Interviewer: The target is a lipocalin-like protein from Algoriphagus: MKISFNLVLVVFLFSNRTCSQSINENLIGHWLYVGTEETKKGEIECPDLLVLNKNGNYSILNDCYGGDIENPIVEQGQWKFDPKENKILLTNRKFFGNYIFHDSVPILQLYVKMSTDKLLNICFDREECIIENYENILG

The starting design is an 83-residue minibinder: RRILDDLEEFLKDLGNIPSDEIADIIEEVYETAKRSNTRLEFPLDDDDDDDDEELYLLVKIRRNGKSYEIFVSTKREPKEDDQ

This is the structural model for those sequences.
């Protein structure tokens, strides 16, 4: 009887860890940019497609701004999720396409505001958050 | 400001774009970058021999916290109404 209480606690801890892995699985997908809260539905021309793969690789595709139909990948690298701060980290960032003029950061942080199997709402600045809305095109 | 200096140098190297047109492009990119992520398209009239195609400068601006990433490409498109 005494040992059974400790066993129950261990099972409870394992269950909590499984829930955290669920959150990461919701981020896997093909995320089409659909704008901000002020963008009318269906009015984004040449939207970015953000691909978050299960193997930890990401790609950003655009066939107008930076890329073209034959070479649509404009950015790629690795991604991971920080559950403590609820953010996606894009690392080892490689840029492709015609030209990029920027103060590029080595690690791009995407603060997750909402994440479901169909919707991903992120912002690039925790303090001045302009929410960027993405929709899963394969989910 | 340094990002816009790099864009200006690119526009100067691209071709025979008048300096006042370059200044107008830089000003619009500067004002648009302050507001949001956005997409800009500028027709370029430096091509003096091809009436069937237009050259465009495409500019996408991504805000990433306190910094901006500016993606630039060019494309040629057939004119939409050459009746």
């Amino acid at each position: 009887m005494k040992i059974s209480f400790n066993l129950v606690l261990v099972v409870f801890l394992f269950s909590n860890r499984t829930c955290s892995q669920s959150i990461n699985e919701n981020l896997i997908g093909h995320w089409l940019y659909v704008g901000t809260e002020e963008t009318k539905k269906g009015e984004i021309e040449c939207p970015d497609l953000l691909v978050l793969n299960k193997n930890g690789n990401y790609s950003i595709l655009n066939d107008c701004y930076g890329g073209d139909i034959e070479n649509p990948i404009v950015e790629q690298g690795q991604w991971k999720f920080d559950p403590k701060e609820n953010k996606i980290l894009l690392t080892n960032r490689k840029f492709f396409g015609n030209y990029i003029f920027h103060d590029s950061v080595p690690i791009l942080q995407l603060y997750v505001k909402m994440s479901t199997d169909k919707l991903l709402n992120i912002c690039f600045d925790r303090e001045e958050c302009i929410i960027e809305n993405y929709e899963n095109i394969l989910g | 400001r340094r990002i816009l200096d790099d864009l200006e140098e690119f526009l100067k190297d691209l071709g025979n774009i008048p300096s006042d047109e370059i200044a107008d492009i830089i000003e619009e990119v500067y004002e648009t970058a302050k507001r949001s992520n956005t997409r800009l398209e500028f027709p370029l009239d430096d091509d003096d021999d091809d009436d069937d195609e237009e050259l465009y400068l495409l500019v996408k601006i991504r805000r990433n916290g306190k910094s901006y990433e500016i993606f630039v490409s060019t494309k040629r498109e057939p004119k939409e109404d050459d009746q």

Where do they meet?

Designer: The binder's third strand pairs with the target's backbone at Y99 and F101, while its first helix covers that F101. Its second strand faces target Y65 and the acidic D48, E75 and E128. All structures and binding effects here are computed, with no experimental measurements behind them.

Interviewer: In the binder, D6 rests on target F101 and N64 on target L108. Does D6E+N64I hurt or help?

Designer: It helps predicted binding and becomes the template, the design later swaps build on. E6 only grazes target F101, while I64 nestles against target V105, L108 and F124. A greasy side chain plausibly suits that patch, though the swaps come together.

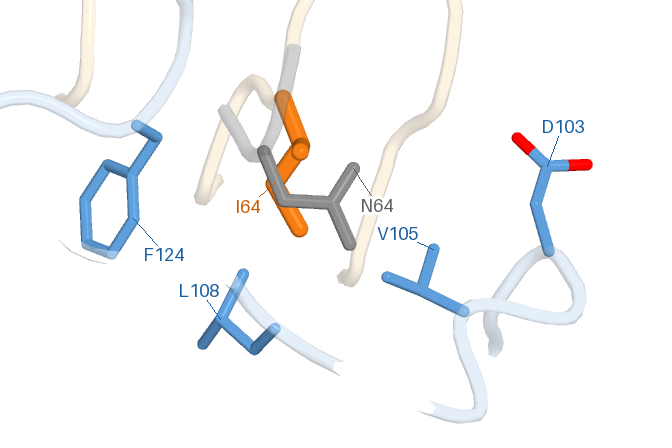
N64I by target V105, L108 and F124, with the old side chain gray, the new orange and target residues blue. In every panel, a dashed line is a polar contact in that particular model; the text follows the consensus of the predictions, so the two can differ.

Interviewer: Binder F71 contacts target Y65, V74, F95 and I100. Is F71V neutral?

Designer: No, it's predicted to be detrimental. Valine keeps only target Y65, probably being too short to reach across this hydrophobic pocket.

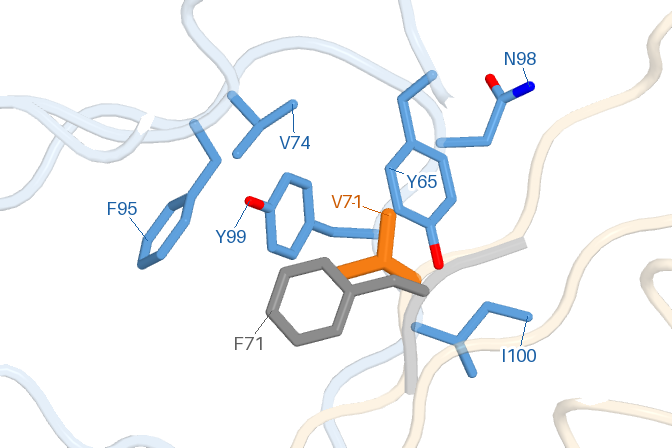
F71V by target Y65, V74, F95 and I100.

Interviewer: Binder Y68 hydrogen-bonds through its backbone to target D103. Binder E69 forms a salt bridge with target R93 and touches H102, near the like-charged E75. What would you expect from Y68M+E69V?

Designer: Expect much weaker binding. The model cannot place the binder reliably. Losing the salt bridge is a plausible cause, but neither swap is isolated.

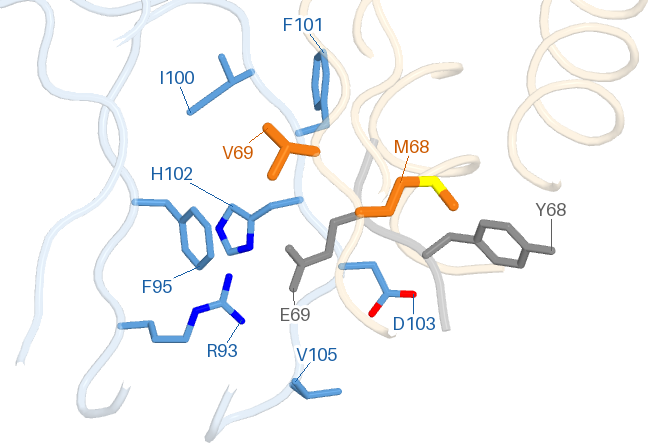
Y68M+E69V by target R93, H102 and D103.

Interviewer: Binder R62 pairs with target E75 and leans on F124, close to the target's positive R93. Is predicted binding weaker or stronger with R62Y?

Designer: Weaker, the prediction says, with the binder's position uncertain. Tyrosine has no charge to offer target E75, which seems to outweigh any relief from repulsion.

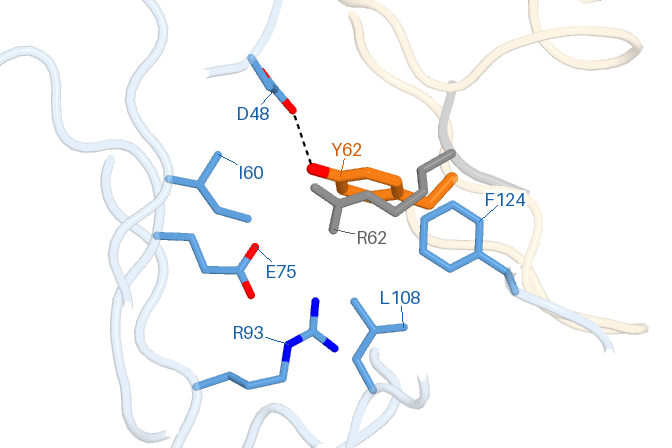
R62Y by target E75, R93 and F124.

Interviewer: Binder S67 touches target D103; binder V72 bonds to the backbone of target Y99 and touches F101. Briefly, S67Y+V72Y and binding?

Designer: No real predicted effect, so the template stays. Y67 adds target V105, and Y72 moves its backbone bonds to target G66 and N98. Binder L7 loses target F101, so gains and losses may cancel.

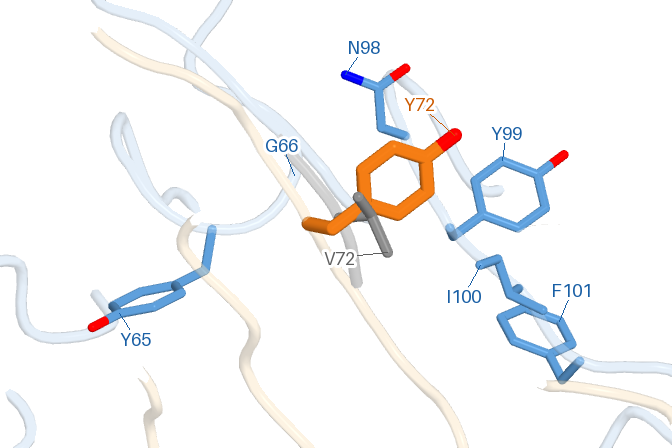
V72Y by target G66, N98, Y99 and F101.

Interviewer: Binder E69 pairs with target R93, and binder S73 bonds to the backbone of target C64 and touches Y65. Is E69K+S73F tolerated?

Designer: No, predicted affinity falls sharply, and no dependable complex emerges. Lysine would put a positive charge beside target R93, and phenylalanine may crowd the serine's spot. Either could be responsible.

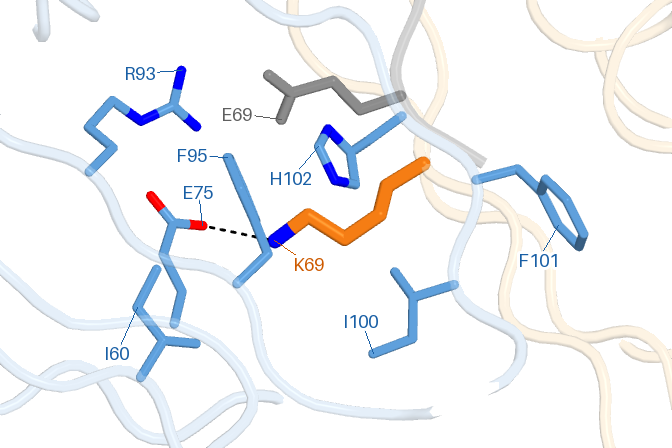
E69K by target E75, R93 and H102.

Interviewer: Binder S67 sits against target D103, and binder F71 in the pocket by target F95. Does S67H+F71D hurt or help?

Designer: It hurts badly in the prediction, leaving the docking unresolved. I suspect the aspartate, since burying a charge among hydrophobic residues is costly.

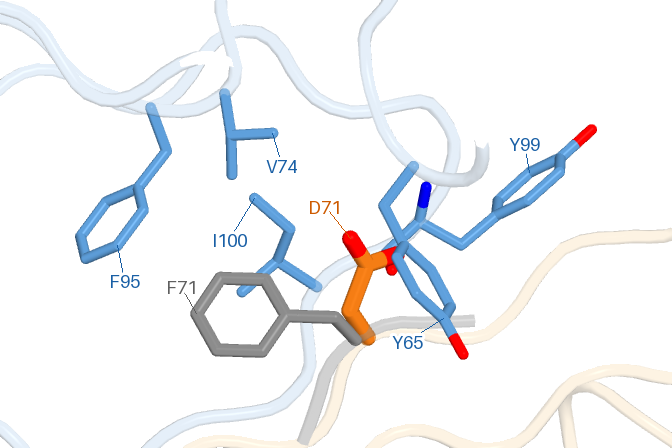
F71D, overlaid on the template's pose, by target Y65, V74, F95 and I100.

Interviewer: Binder L58 lies against target C64 and Y65. Is L58E neutral?

Designer: No, it's computed to be highly detrimental, with no trustworthy binding arrangement. A carboxylate is probably a poor cover for that aromatic ring.

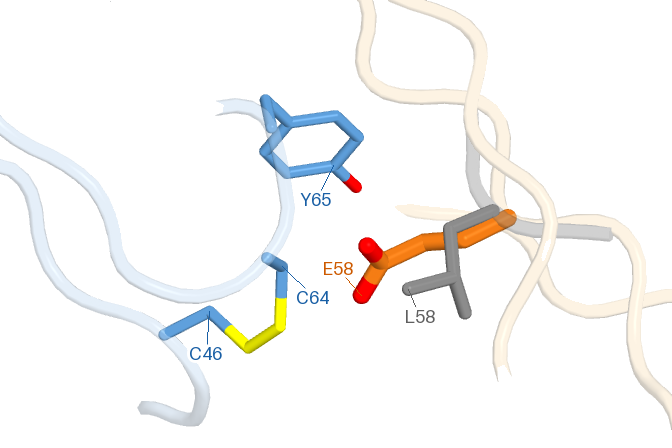
L58E, overlaid on the template's pose, by target C64 and Y65.

Interviewer: Binder L7 touches target F101, while binder K60 forms a salt bridge with target D48 and lies along Y65. What about L7Y+K60P?

Designer: Expect far weaker binding; the model finds no convincing fit. Proline removes the charge and tends to disrupt strands, although the bulkier Y7 may contribute.

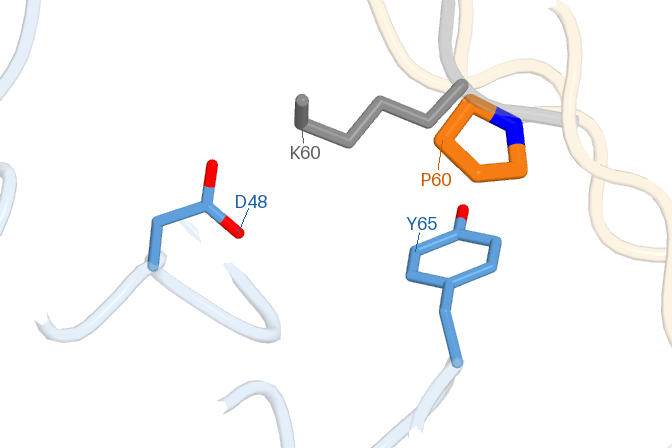
K60P, overlaid on the template's pose, by target D48 and Y65.

Interviewer: Binder I3 contacts target F101, H102 and D103, and binder F10 covers target Y99 and F101. Is I3H+F10V predicted to weaken or strengthen binding?

Designer: Probably neither, so it isn't kept. H3 gives up target F101 but hydrogen-bonds to D103, and V10 still reaches both rings. This helix face seems adaptable.

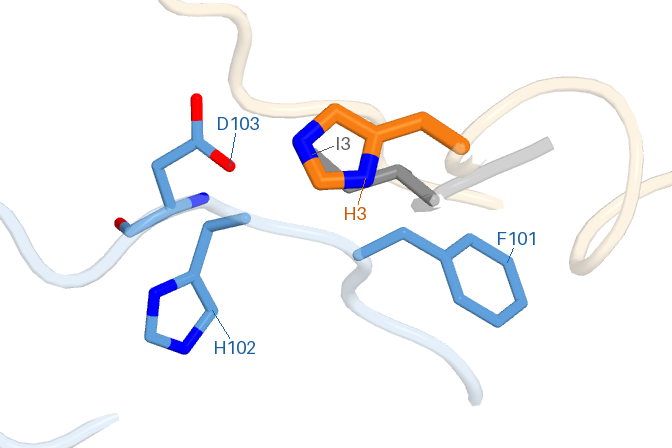
I3H by target F101, H102 and D103.

Interviewer: Binder E6 skims target F101, and binder R62 pairs with target E75. Briefly, E6A+R62F?

Designer: It severely impairs predicted binding, and the binder has no clear placement. As with tyrosine, a ring at 62 forfeits the salt bridge, the likelier culprit.

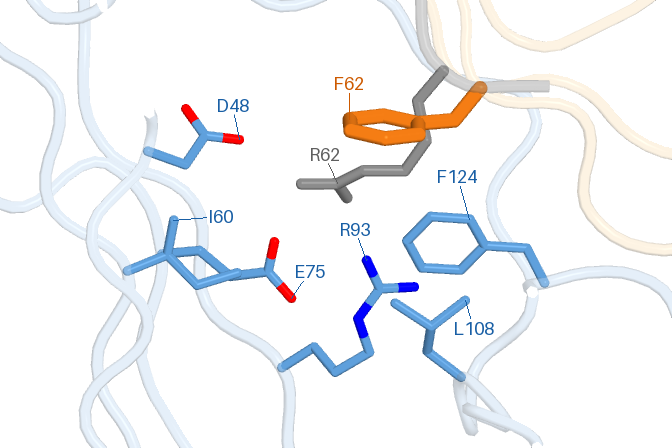
R62F by target E75, R93 and F124.

Interviewer: Binder R39 just brushes target E45. Is changing it along with the E75 partner, as R39Y+R62Y, tolerated?

Designer: No, much of the predicted affinity is lost, and the arrangement is again uncertain. The drop exceeds that for R62Y alone, so R39Y seems to add harm that its faint contact doesn't explain.

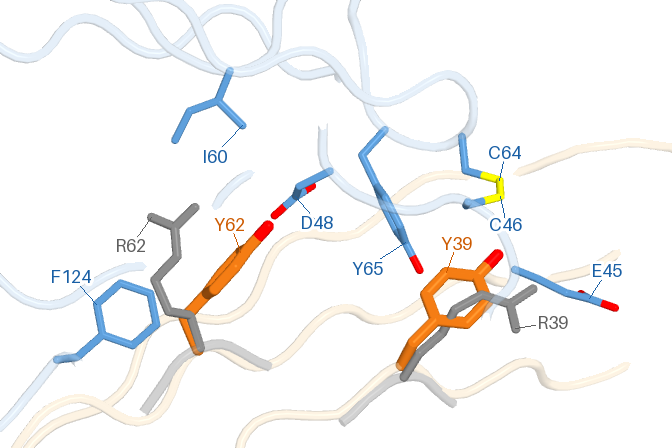
R39Y+R62Y, overlaid on the template's pose, by target E45, D48, Y65 and F124.

Interviewer: Binder R63 pairs with target E128, and binder I64 contacts target V105, L108 and F124. Does R63K+I64V hurt or help?

Designer: Neither, by the prediction, and the template stands. K63 loses the salt bridge and V64 keeps only target L108. That suggests the bridge is dispensable and a smaller hydrophobic residue can serve.

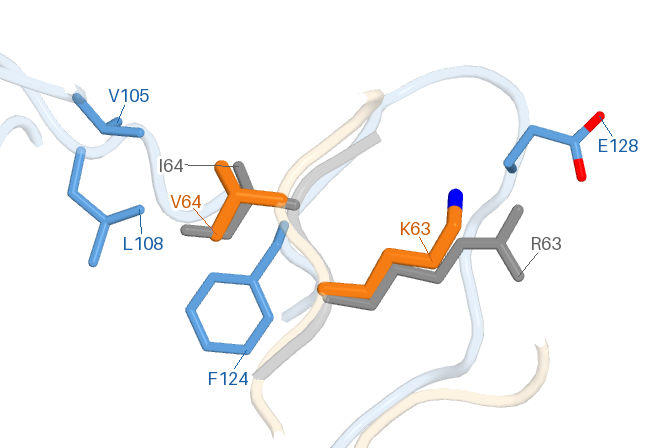
R63K+I64V by target V105, L108, F124 and E128.

Interviewer: Binder E6 has little contact with target F101, and binder L58 meets target C64 and Y65. Is E6R+L58I neutral?

Designer: No, it's modelled as detrimental. R6 remains marginal, while I58 keeps target Y65 but loses C64, and the binder's helix slips off target H102 and Y99. Leucine's shape may fit better, though R6 could share the blame.

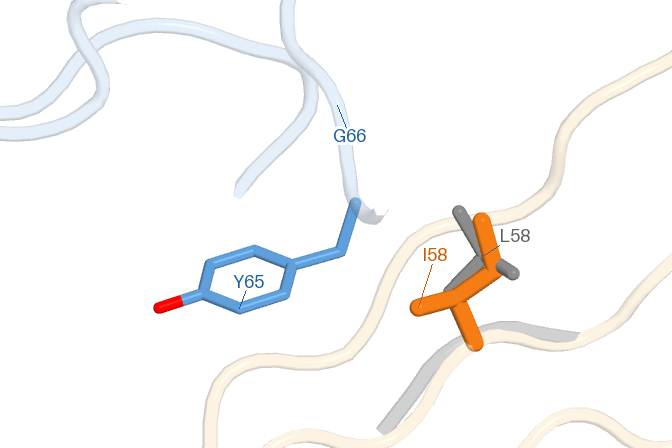
L58I by target Y65 and G66, with the old binder overlaid on the new pose.

Interviewer: With binder L58 on target Y65 and binder I64 on the patch around target L108, what would you expect from L58V+I64K?

Designer: Expect much weaker binding, with no reliable structure for the complex. Valine shortens one hydrophobic contact and lysine brings charge to another; both could matter.

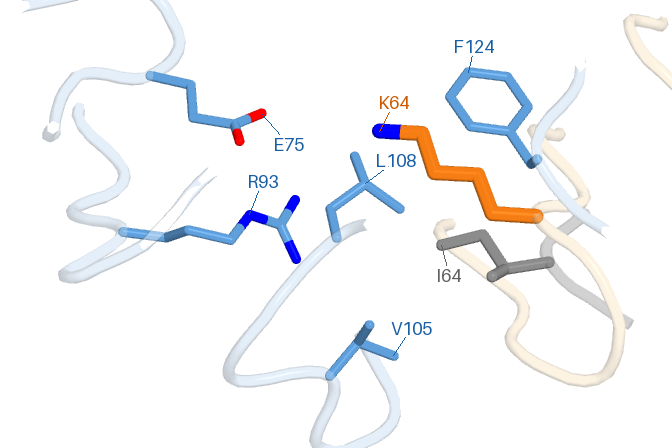
I64K, overlaid on the template's pose, by target V105, L108 and F124.

Interviewer: Binder I3 lies on target F101 through D103, and binder K60 pairs with target D48. Is computed binding weaker or stronger with I3H+K60E?

Designer: Far weaker, by the prediction; the model can't settle the binder anywhere. I3H is tolerated alongside F10V, so suspicion falls on K60E, which would face target D48 with a like charge.

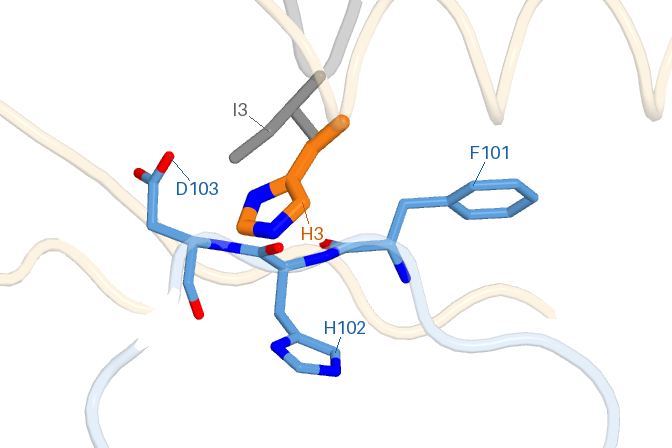
I3H, overlaid on the template's pose, by target F101, H102 and D103.

Interviewer: Binder I64 covers target V105, L108 and F124, and binder V72 pairs with target Y99 and touches F101. Briefly, I64N+V72A?

Designer: It impairs modelled binding, and the binder shifts. N64 keeps target L108 and bonds to the backbone of Q109 but leaves V105 and F124. A72 now pairs with target I100 and F101. Reduced hydrophobic contact or the altered strand pairing could explain it.

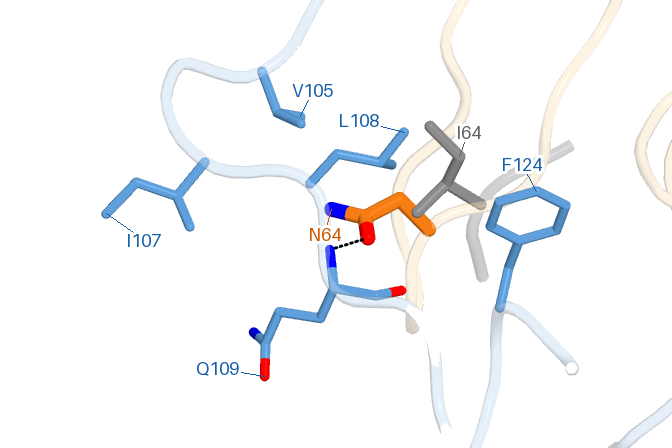
I64N by target V105, L108, Q109 and F124.

Interviewer: Binder I3 contacts target F101, H102 and D103, and binder I70 shares a backbone bond with target F101. Is I3P+I70L tolerated?

Designer: Yes, predicted affinity even improves greatly, making this the template. Both positions keep their contacts. Elsewhere, binder R39 gains target Y65, binder V72 packs against target Y99, and binder S73 trades target Y65 for a backbone bond to G66. The binder may seat better, but the contacts don't explain so large a gain or say which swap drives it.

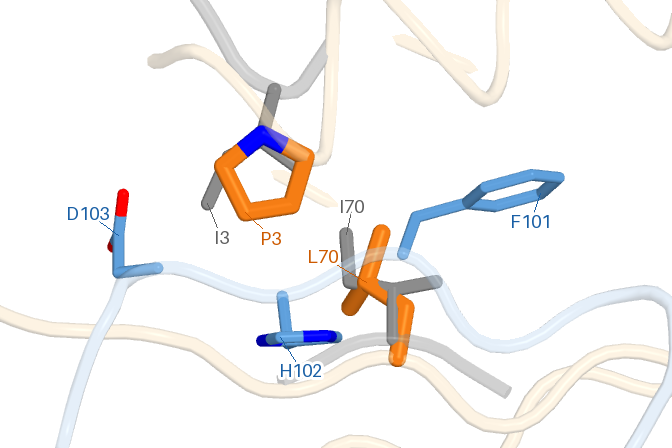
I3P+I70L by target F101, H102 and D103.

Interviewer: Binder Y68 holds target D103 through its backbone. Does Y68L hurt or help?

Designer: It helps predicted binding and is kept. Leucine makes the same backbone bonds, so the contacts offer no explanation.

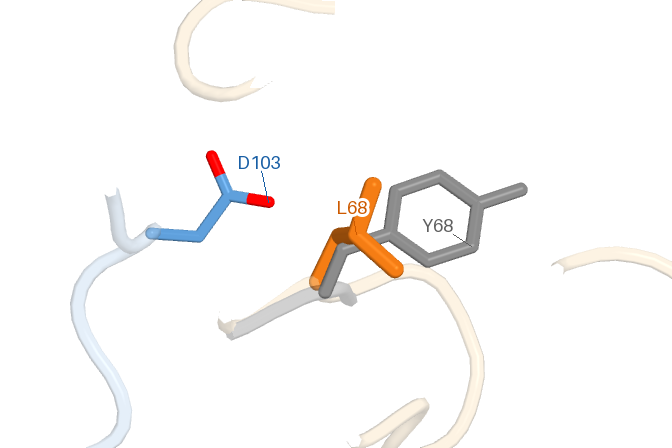
Y68L by target D103.

Interviewer: Which design comes out best?

Designer: The one carrying I3P+D6E+N64I+Y68L+I70L. Its interface is confidently modelled, and its predicted binding is far better than the start's: RRPLDELEEFLKDLGNIPSDEIADIIEEVYETAKRSNTRLEFPLDDDDDDDDEELYLLVKIRRIGKSLELFVSTKREPKEDDQ

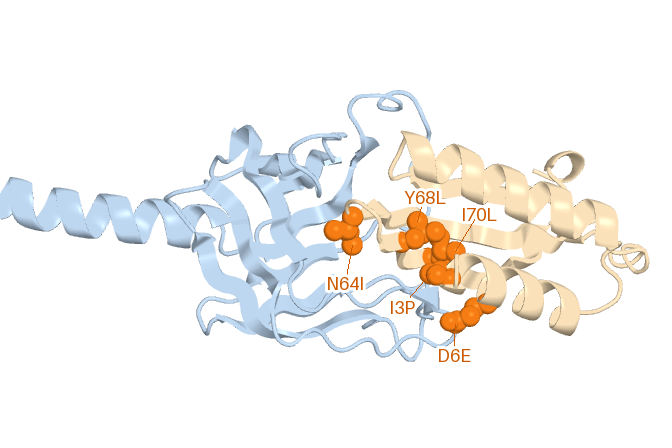
The whole final complex, target pale blue and binder pale orange, with side chains that differ from the start as orange spheres.

Interviewer: So what does this target want from a binder?

Designer: The predictions favor a strand, binder 68 to 72, paired with the target's backbone from Y99 to D103, and a helix covering target F101. On the binder they favor phenylalanine at 71 for the pocket by target F95 and I100, leucine at 58 against target Y65, and a hydrophobic residue at 64 by target L108. They also favor proline at 3 with leucine at 70, and leucine at 68.

The favored designs match charges: binder K60 to target D48, binder R62 to target E75, and binder E69 to target R93, though only 62 is changed alone. Avoid removing or reversing those charges, shrinking binder F71, or putting charge on the hydrophobic contacts at 58, 64 and 71.